# Extending a strand and packing a helix against a Roadblock/LAMTOR2 protein

The binder covered a surface made of an exposed β-strand, the loop leading into it, a neighbouring helix and a phenylalanine-rich stretch near the C-terminus. This surface belongs to a Roadblock/LAMTOR2 domain-containing protein from Capnocytophaga, whose sequence here may represent a single domain. The 67-residue minibinder laid its first strand alongside the target's strand and its helix against the target's helix.

Target sequence: MILDELKKYADQMGSQLSGILSVSFIGTENGQILYNQSFSGLDYSATAKFEAEIVKNALQEIKYIDNINEDSLREITISNEEQIHLIYVSKDFDYLIHLITDATKVNYGVLSVIHKQCYSAMTQVVTFNTLQTELYTKVTSEAPKKESHFRKLFFS

Starting binder: ENEKEVLLRVRVRVPKAVPRGGEEVLVEVEVSAEELVTFSKDESEGEMVRKISEVVAKALREAAKIN

Predicted complex (target, then binder):
Amino acid sequence: MILDELKKYADQMGSQLSGILSVSFIGTENGQILYNQSFSGLDYSATAKFEAEIVKNALQEIKYIDNINEDSLREITISNEEQIHLIYVSKDFDYLIHLITDATKVNYGVLSVIHKQCYSAMTQVVTFNTLQTELYTKVTSEAPKKESHFRKLFFS
Amino acid sequence: ENEKEVLLRVRVRVPKAVPRGGEEVLVEVEVSAEELVTFSKDESEGEMVRKISEVVAKALREAAKIN
């Protein structure tokens, strides 16, 4: 099942790296949650629309920049001293992976290597068309909770 | 107290011409650009997204200069 492959990615990231707090797979078009797994007990998925909007805005901007194209965008990192948020953009830009990490525990170089390994293994099985077919009809849209995890990145 | 600085980092692949055997070939180089962004507690989430997006655009333009 496709959910098993997404869960496998998340489990591998959480088991192989210290400090992973949350893993979310987010559809780029509408910010829909395709899969989410929390390692902290907190639900960080409520503001997925904002990560998607950031990526869409960046892809639009790339159209007007010489020497790069949409395939060039790999990652957007947002950090402060408490958390590092990583947004990995899929090859066809149809979904993204949002990681939230504890900045005091995670090693970015190790994270980058482990992510590439886990992502490569996953993408041999999972495509966005498969995600759309199996997950989109089962994903429920919930109203956001009263507090956004993006605000927590900026204001403790 | 009301404002916080956040480091944004953007990573891109950029084609770069390198000499090889008396010719130029294109290879892909992964580069990053960084920008400090200041946020206020009074900003809406929409305003935060817009400000982040503007900084990402700046970072992308900086990264593109590496070619």

All structures and outcomes here were predicted by computer, and none was measured. A script chose the mutations, and each variant was built from and compared with the best design so far. Residues belong to the binder unless labelled as the target's.

## V12→I, E45→D, M48→R and I52→L

This variant was superior to the starting design by the score and became the best design so far. On the first strand, I12 kept the contact with target S72 and also reached target L73. In the helix, L52 still lay against target I54 but traded target F154 for I78. The shorter D45 left target F50 and only grazed R151, while R48 moved from target R151 and F154 to F155. Better hydrophobic packing at 12 and 52 may have helped, although no mutation was tested alone.

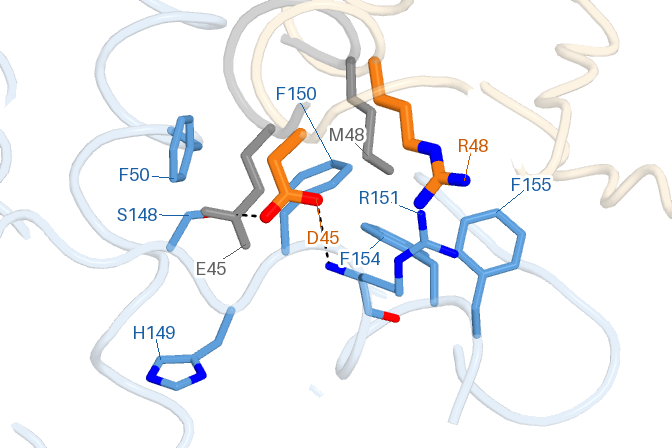
E45→D and M48→R near target F50, R151, F154 and F155, with old side chains gray, new ones orange and target residues blue. Each close-up shows one of several predicted models, with close polar atoms joined by dashes; the text counts only contacts that most of the models share.

## R9→K, V27→A and L52→V

By the score, the result was inferior. R9, on the first strand, had formed a salt bridge with target E75, a hydrogen bond to target Y108 and a backbone pairing with target T77. Lysine preserved the charge but none of these interactions. V52 exchanged target I78 for F154, and position 27, on the second strand, had no lasting target contact in either form.

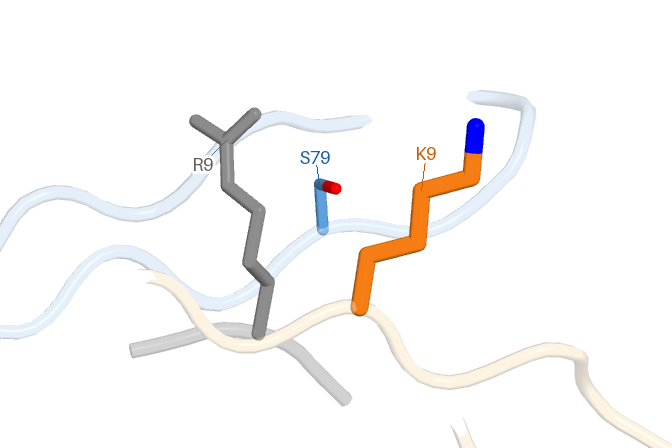
R9→K near target S79, with the old binder superimposed on the new pose.

## E5→I, R9→K, E30→S and V56→R

These mutations gave a far inferior score, and no reliable binding mode was predicted. V56 had sat in the helix against target A58 and I76, a nonpolar site probably ill suited to a long, charged arginine. Serine also removed the charge behind E30's salt bridge with target K116, while E5 had only brushed target N80.

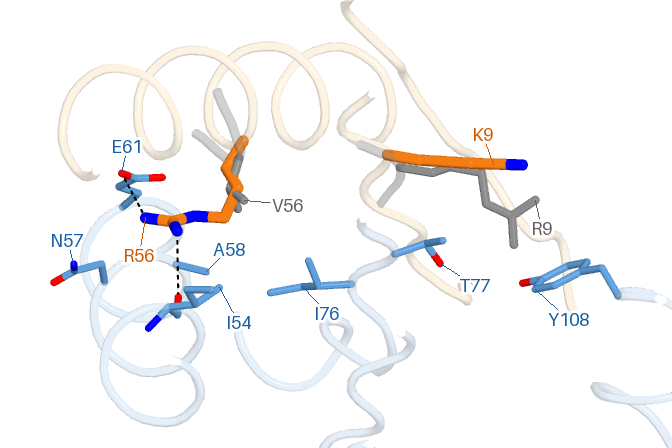
V56→R and R9→K with target I54, A58, I76, T77 and Y108.

## L52→R, R61→F and A64→L

The variant scored as greatly inferior and had no dependable predicted placement. Arginine introduced a charge where L52 had nestled against target I54 and I78. Further along the helix, phenylalanine could not replace R61's salt bridge with target E61, and leucine added bulk where A64 had met target I68. Any of these could have contributed.

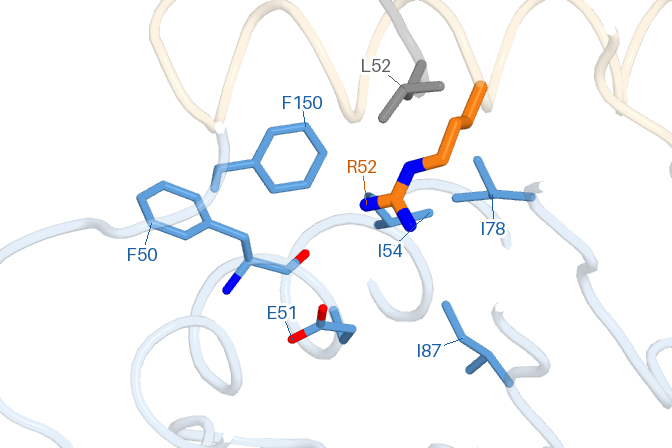
L52→R near target I54, I78 and F150, with the variant superimposed on the earlier design's pose.

## R9→K, P15→L and A64→N

The score was essentially unchanged, and the mutations were not kept. The binder nevertheless shifted, with its strand sliding so that position 9 paired with target S79 instead of T77. P15 had made no stable contact, whereas L15, which has the backbone NH that proline lacks, hydrogen-bonded to target S72 and lay against target R74. N64 left target I68 for I65 and bonded to the backbone of target Y64.

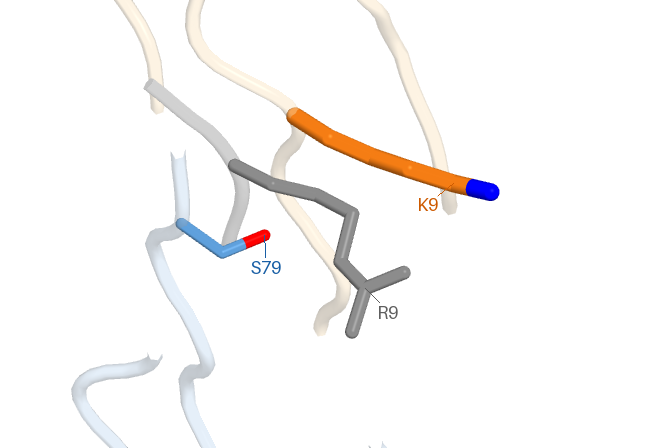
R9→K beside target S79, with the old binder overlaid on the new pose.

## I12→L, V49→F, L52→A and A57→L

This combination proved far inferior by the score. The binder moved, and L12 lost isoleucine's packing on target S72 and L73. In the helix, A52 touched target F154 but no longer I54 or I78. The bulkier F49 traded target E53 for T47, and L57 spread from target E61 onto N57 and A58. Shrinking one helix residue while enlarging two others may have unseated the helix.

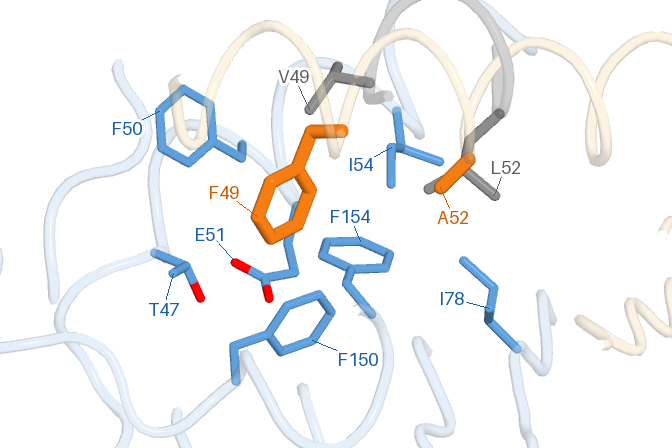
V49→F and L52→A with target T47, F50, I54, I78 and F154.

## F39→L, V49→A, L60→F and R61→L

The score placed this variant far below the best design so far. L61 lost the salt bridge with target E61 and hardly reached target I65. F60 left target A58, kept I62 and extended to I68, S72 and L73. A49 retained valine's partners, and L39, on the second strand, gained target F155. The added hydrophobic contacts apparently did not make up for the lost charge pair or the altered fit.

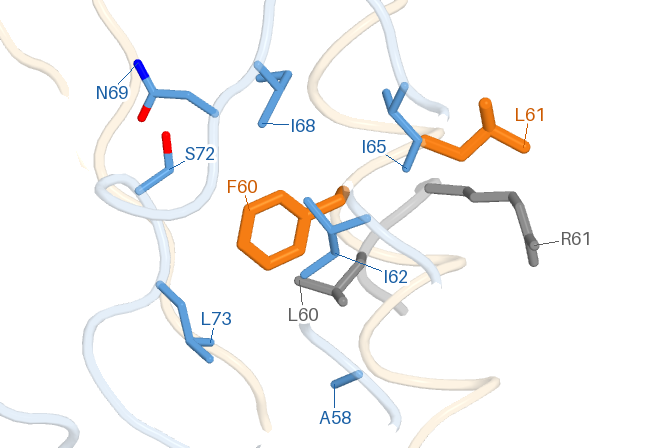
L60→F and R61→L among target A58, I62, I65, I68 and L73.

## V6→I, R13→M and R48→L

By the score this was a tie, and nothing was carried forward. I6 added target F154 to its contact with target I78. M13 kept the backbone bonds to target S72 while removing a positive charge beside target R74, and L48 moved from target F155 to F150, R151 and F154. The contacts did not explain why such reasonable chemistry brought no gain.

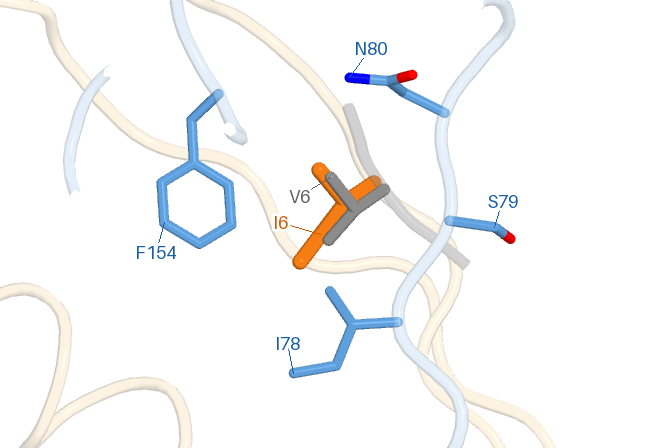
V6→I near target I78 and F154.

## P15→L, A17→L and A64→N

The resulting variant was superior by the score and became the best design so far. Neither P15 nor A17 had held a steady contact, but L15 now made backbone bonds with target S72, and L17 did so with target N67, packing against it too. N64 moved from target I68 to I65 and bonded to the backbone of target D66.

The strand slid by two residues, pairing R9 with target S79 and R11 with target T77. P15→L and A64→N had earlier brought no gain alongside R9→K, which suggested that L17, retaining R9, or both made the difference.

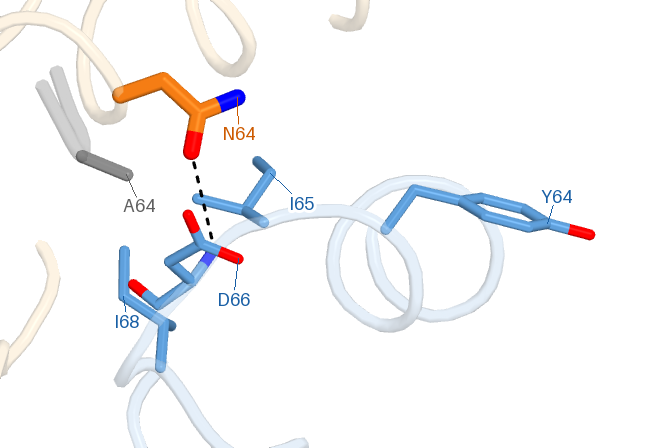
A64→N near target Y64, I65, D66 and I68.

## R9→K, V14→I, L15→I and L52→Y

An inferior score followed these mutations. L52 now sat against target I54, F150 and F154. Tyrosine gave up the first two, reaching target I78 and bonding to the backbone of target F154. On the strand, K9 and I15 kept their backbone bonds, but I15 stopped packing on target S72, and I14 exchanged target L73 for I62 and S72. L17 also lost a hydrogen bond to target N67.

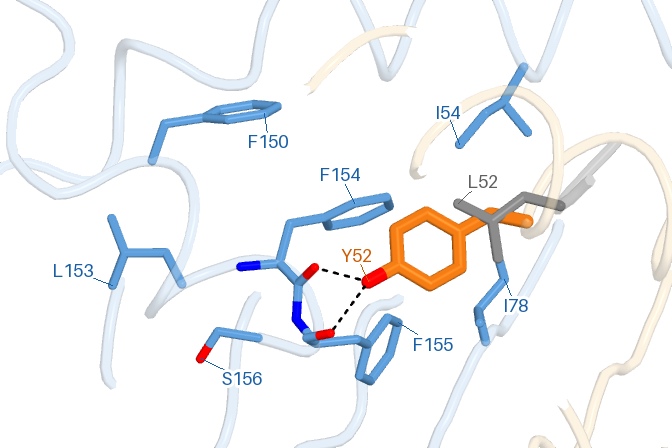
L52→Y with target I54, I78, F150 and F154.

## R9→Q, I12→T and A57→V

Here the score was inferior by a wide margin. Q9 preserved the backbone pairing with target S79, and V57 touched target E61 as alanine had. The clearest local change was at 12, where isoleucine had rested on target I76 and the smaller, polar threonine only skimmed target L73 and E75. Further along, L15 lost target R74 and L17 lost a bond to target N67, suggesting a loosened strand.

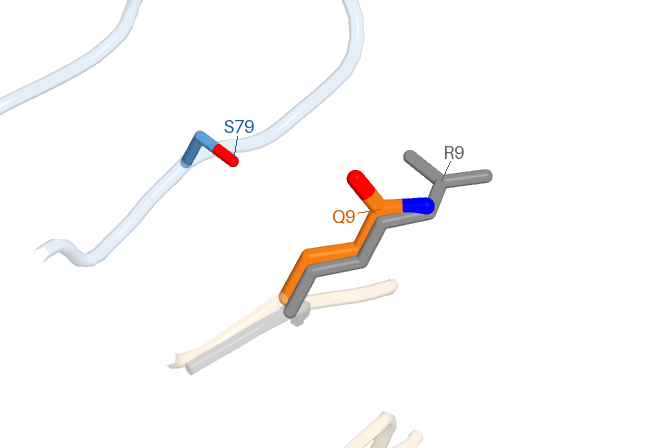
R9→Q beside target S79.

## R9→K, R11→K, D45→E and R48→M

This variant scored about level and was set aside. Both lysines kept their backbone pairing, which needs no particular side chain, though K11 lost target Y108. E45 kept target F50, traded F150 for R151 and hydrogen-bonded to target S148. M48 removed a like charge beside target R151 and exchanged target F150 for F154.

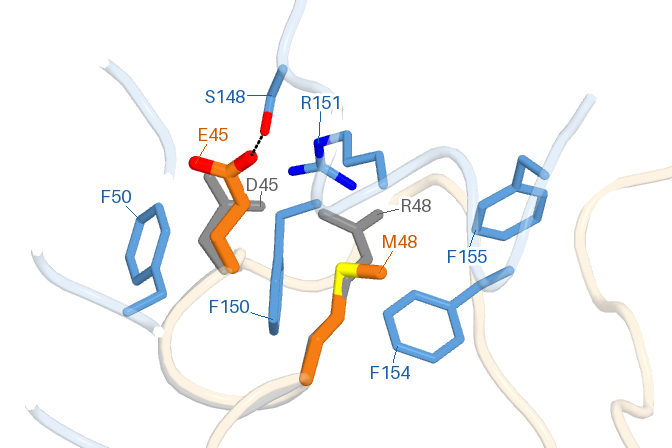
R48→M and D45→E near target F50, S148, R151 and F154.

## L8→D, R13→D, V14→A and E28→R

The outcome was far inferior by the score, with no trustworthy complex predicted. L8 had lain against target F154, V14 against target I68 and L73, and R13 had formed a salt bridge with target E75. The mutations probably weakened both hydrophobic contacts and set an acid against an acid. E28, on the second strand, had been marginally in touch with target R74, which arginine might repel.

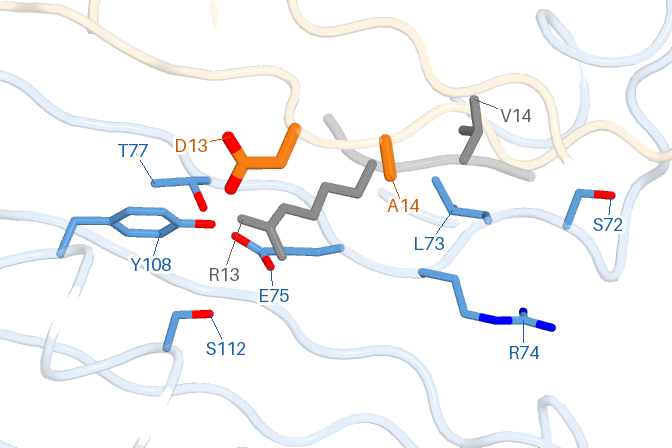
R13→D and V14→A near target L73, R74 and E75, with the variant overlaid on the earlier design's pose.

## R9→K, V27→A and L52→V

Applied to the newer design, this set was again inferior by the score. K9 kept its pairing with target S79, and position 27 remained out of contact. The shorter V52 held target F154 but exchanged I54 and F150 for I78. Elsewhere, V56 lost target I76 and L17 lost a bond to target N67.

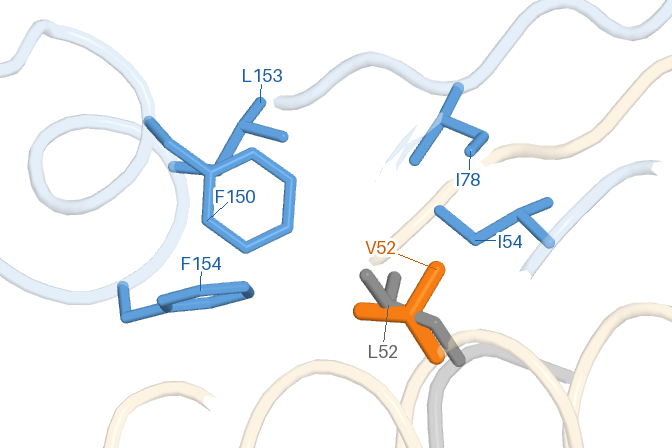
L52→V among target I54, I78, F150 and F154.

## R9→K, T38→V and L52→V

The score showed no real difference, so the best design so far stood. V52 touched target I54 and I78 instead of the phenylalanines, K9 paired as before, and position 38, on the second strand, made no steady contact. Valine could therefore be tolerated at 52. The preceding loss may have come from V27→A disturbing the binder's own fold, unless T38→V compensated here.

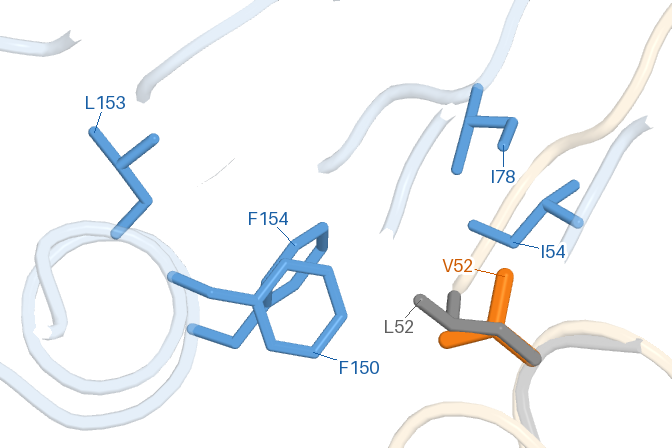
L52→V near target I54 and I78.

## E23→K, T38→V and S44→T

These changes made the design inferior by the score. None of the positions, two on the second strand and one in the loop before the helix, touched the target consistently before or after. Any effect was presumably indirect: E28 gained a salt bridge with target K116, while V10 lost target I78 and L17 lost a bond to target N67.

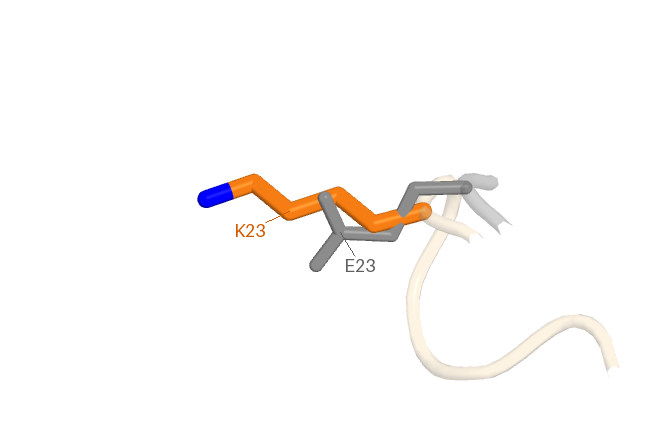
E23→K, with no target residue close enough to be drawn.

## R9→K, E54→A and K58→A

The variant came out inferior by the score. K9 still paired with target S79, and helix positions 54 and 58 had no regular target partner in either form. I12 nonetheless lost target I76, V49 lost target F150, and L17 lost a bond to target N67. The mutated residues' own contacts offered no explanation.

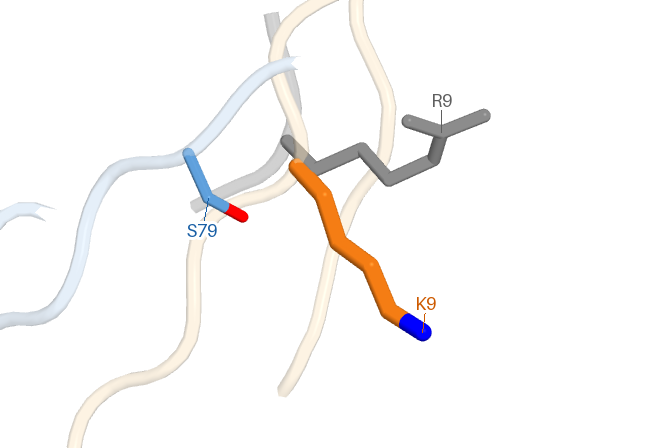
R9→K next to target S79.

## R9→K, P19→R and R50→A

Neither superior nor inferior by the score, this variant was not adopted. K9 maintained the backbone pairing with target S79. Position 19 on the strand and position 50 in the helix stayed out of steady contact, consistent with their tolerating very different side chains.

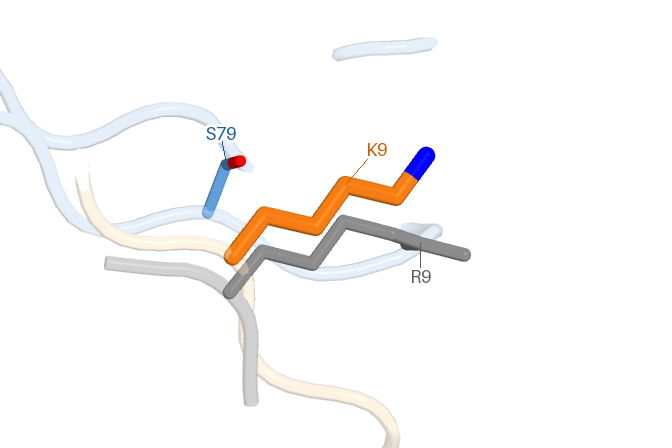
R9→K alongside target S79.

## R9→K, R11→K, I12→V and R48→M

The score again stayed about even, leaving the best design so far in place. The lysines preserved strand pairing, with K11 giving up target Y108. V12 made only glancing contact with target I76, while M48 added target F154 and F155 to F150 and R151. Because threonine had also lost close packing at 12, that loss alone probably did not account for its variant's steep fall.

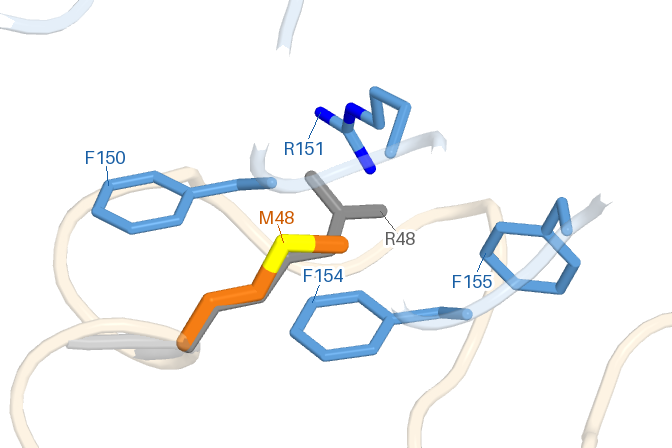
R48→M with target F150, R151, F154 and F155.

## What the target wants from a binder

The best design overall carried V12→I, P15→L, A17→L, E45→D, M48→R, I52→L and A64→N. It was far superior to the start by the score, and its interface was predicted with confidence.

Final binder: ENEKEVLLRVRIRVLKLVPRGGEEVLVEVEVSAEELVTFSKDESDGERVRKLSEVVAKALREANKIN

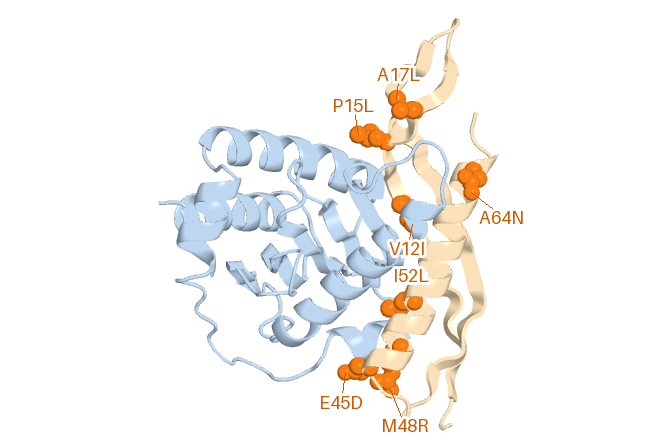
The final complex, with the target pale blue, the binder pale orange and side chains that differ from the start as orange spheres.

The predictions favored a long strand, positions 9 to 17, paired through its backbone with the target from S79 back to N67. Leucines at 15 and 17 supported the extension, and every inferior variant of the final design that could be confidently placed had lost a bond between L17 and target N67. Positions 9 and 11 accepted arginine or lysine, while R13 complemented target E75. Nonpolar residues suited 8, 10, 12 and 14, facing target F154, I78, I76 and L73.

On the helix, the predictions favored medium-sized aliphatic side chains at 52, 56 and 60, with R61 opposite target E61 and N64 near the backbone of target D66. Positions 45 and 48 were more permissive. Although the mutations came in groups, the patterns to avoid appeared to be charge at the hydrophobic positions, alanine or aromatic residues at 52, an aromatic residue at 60, and loss of the salt bridge at 61. Even residues away from the interface could not be assumed free to change.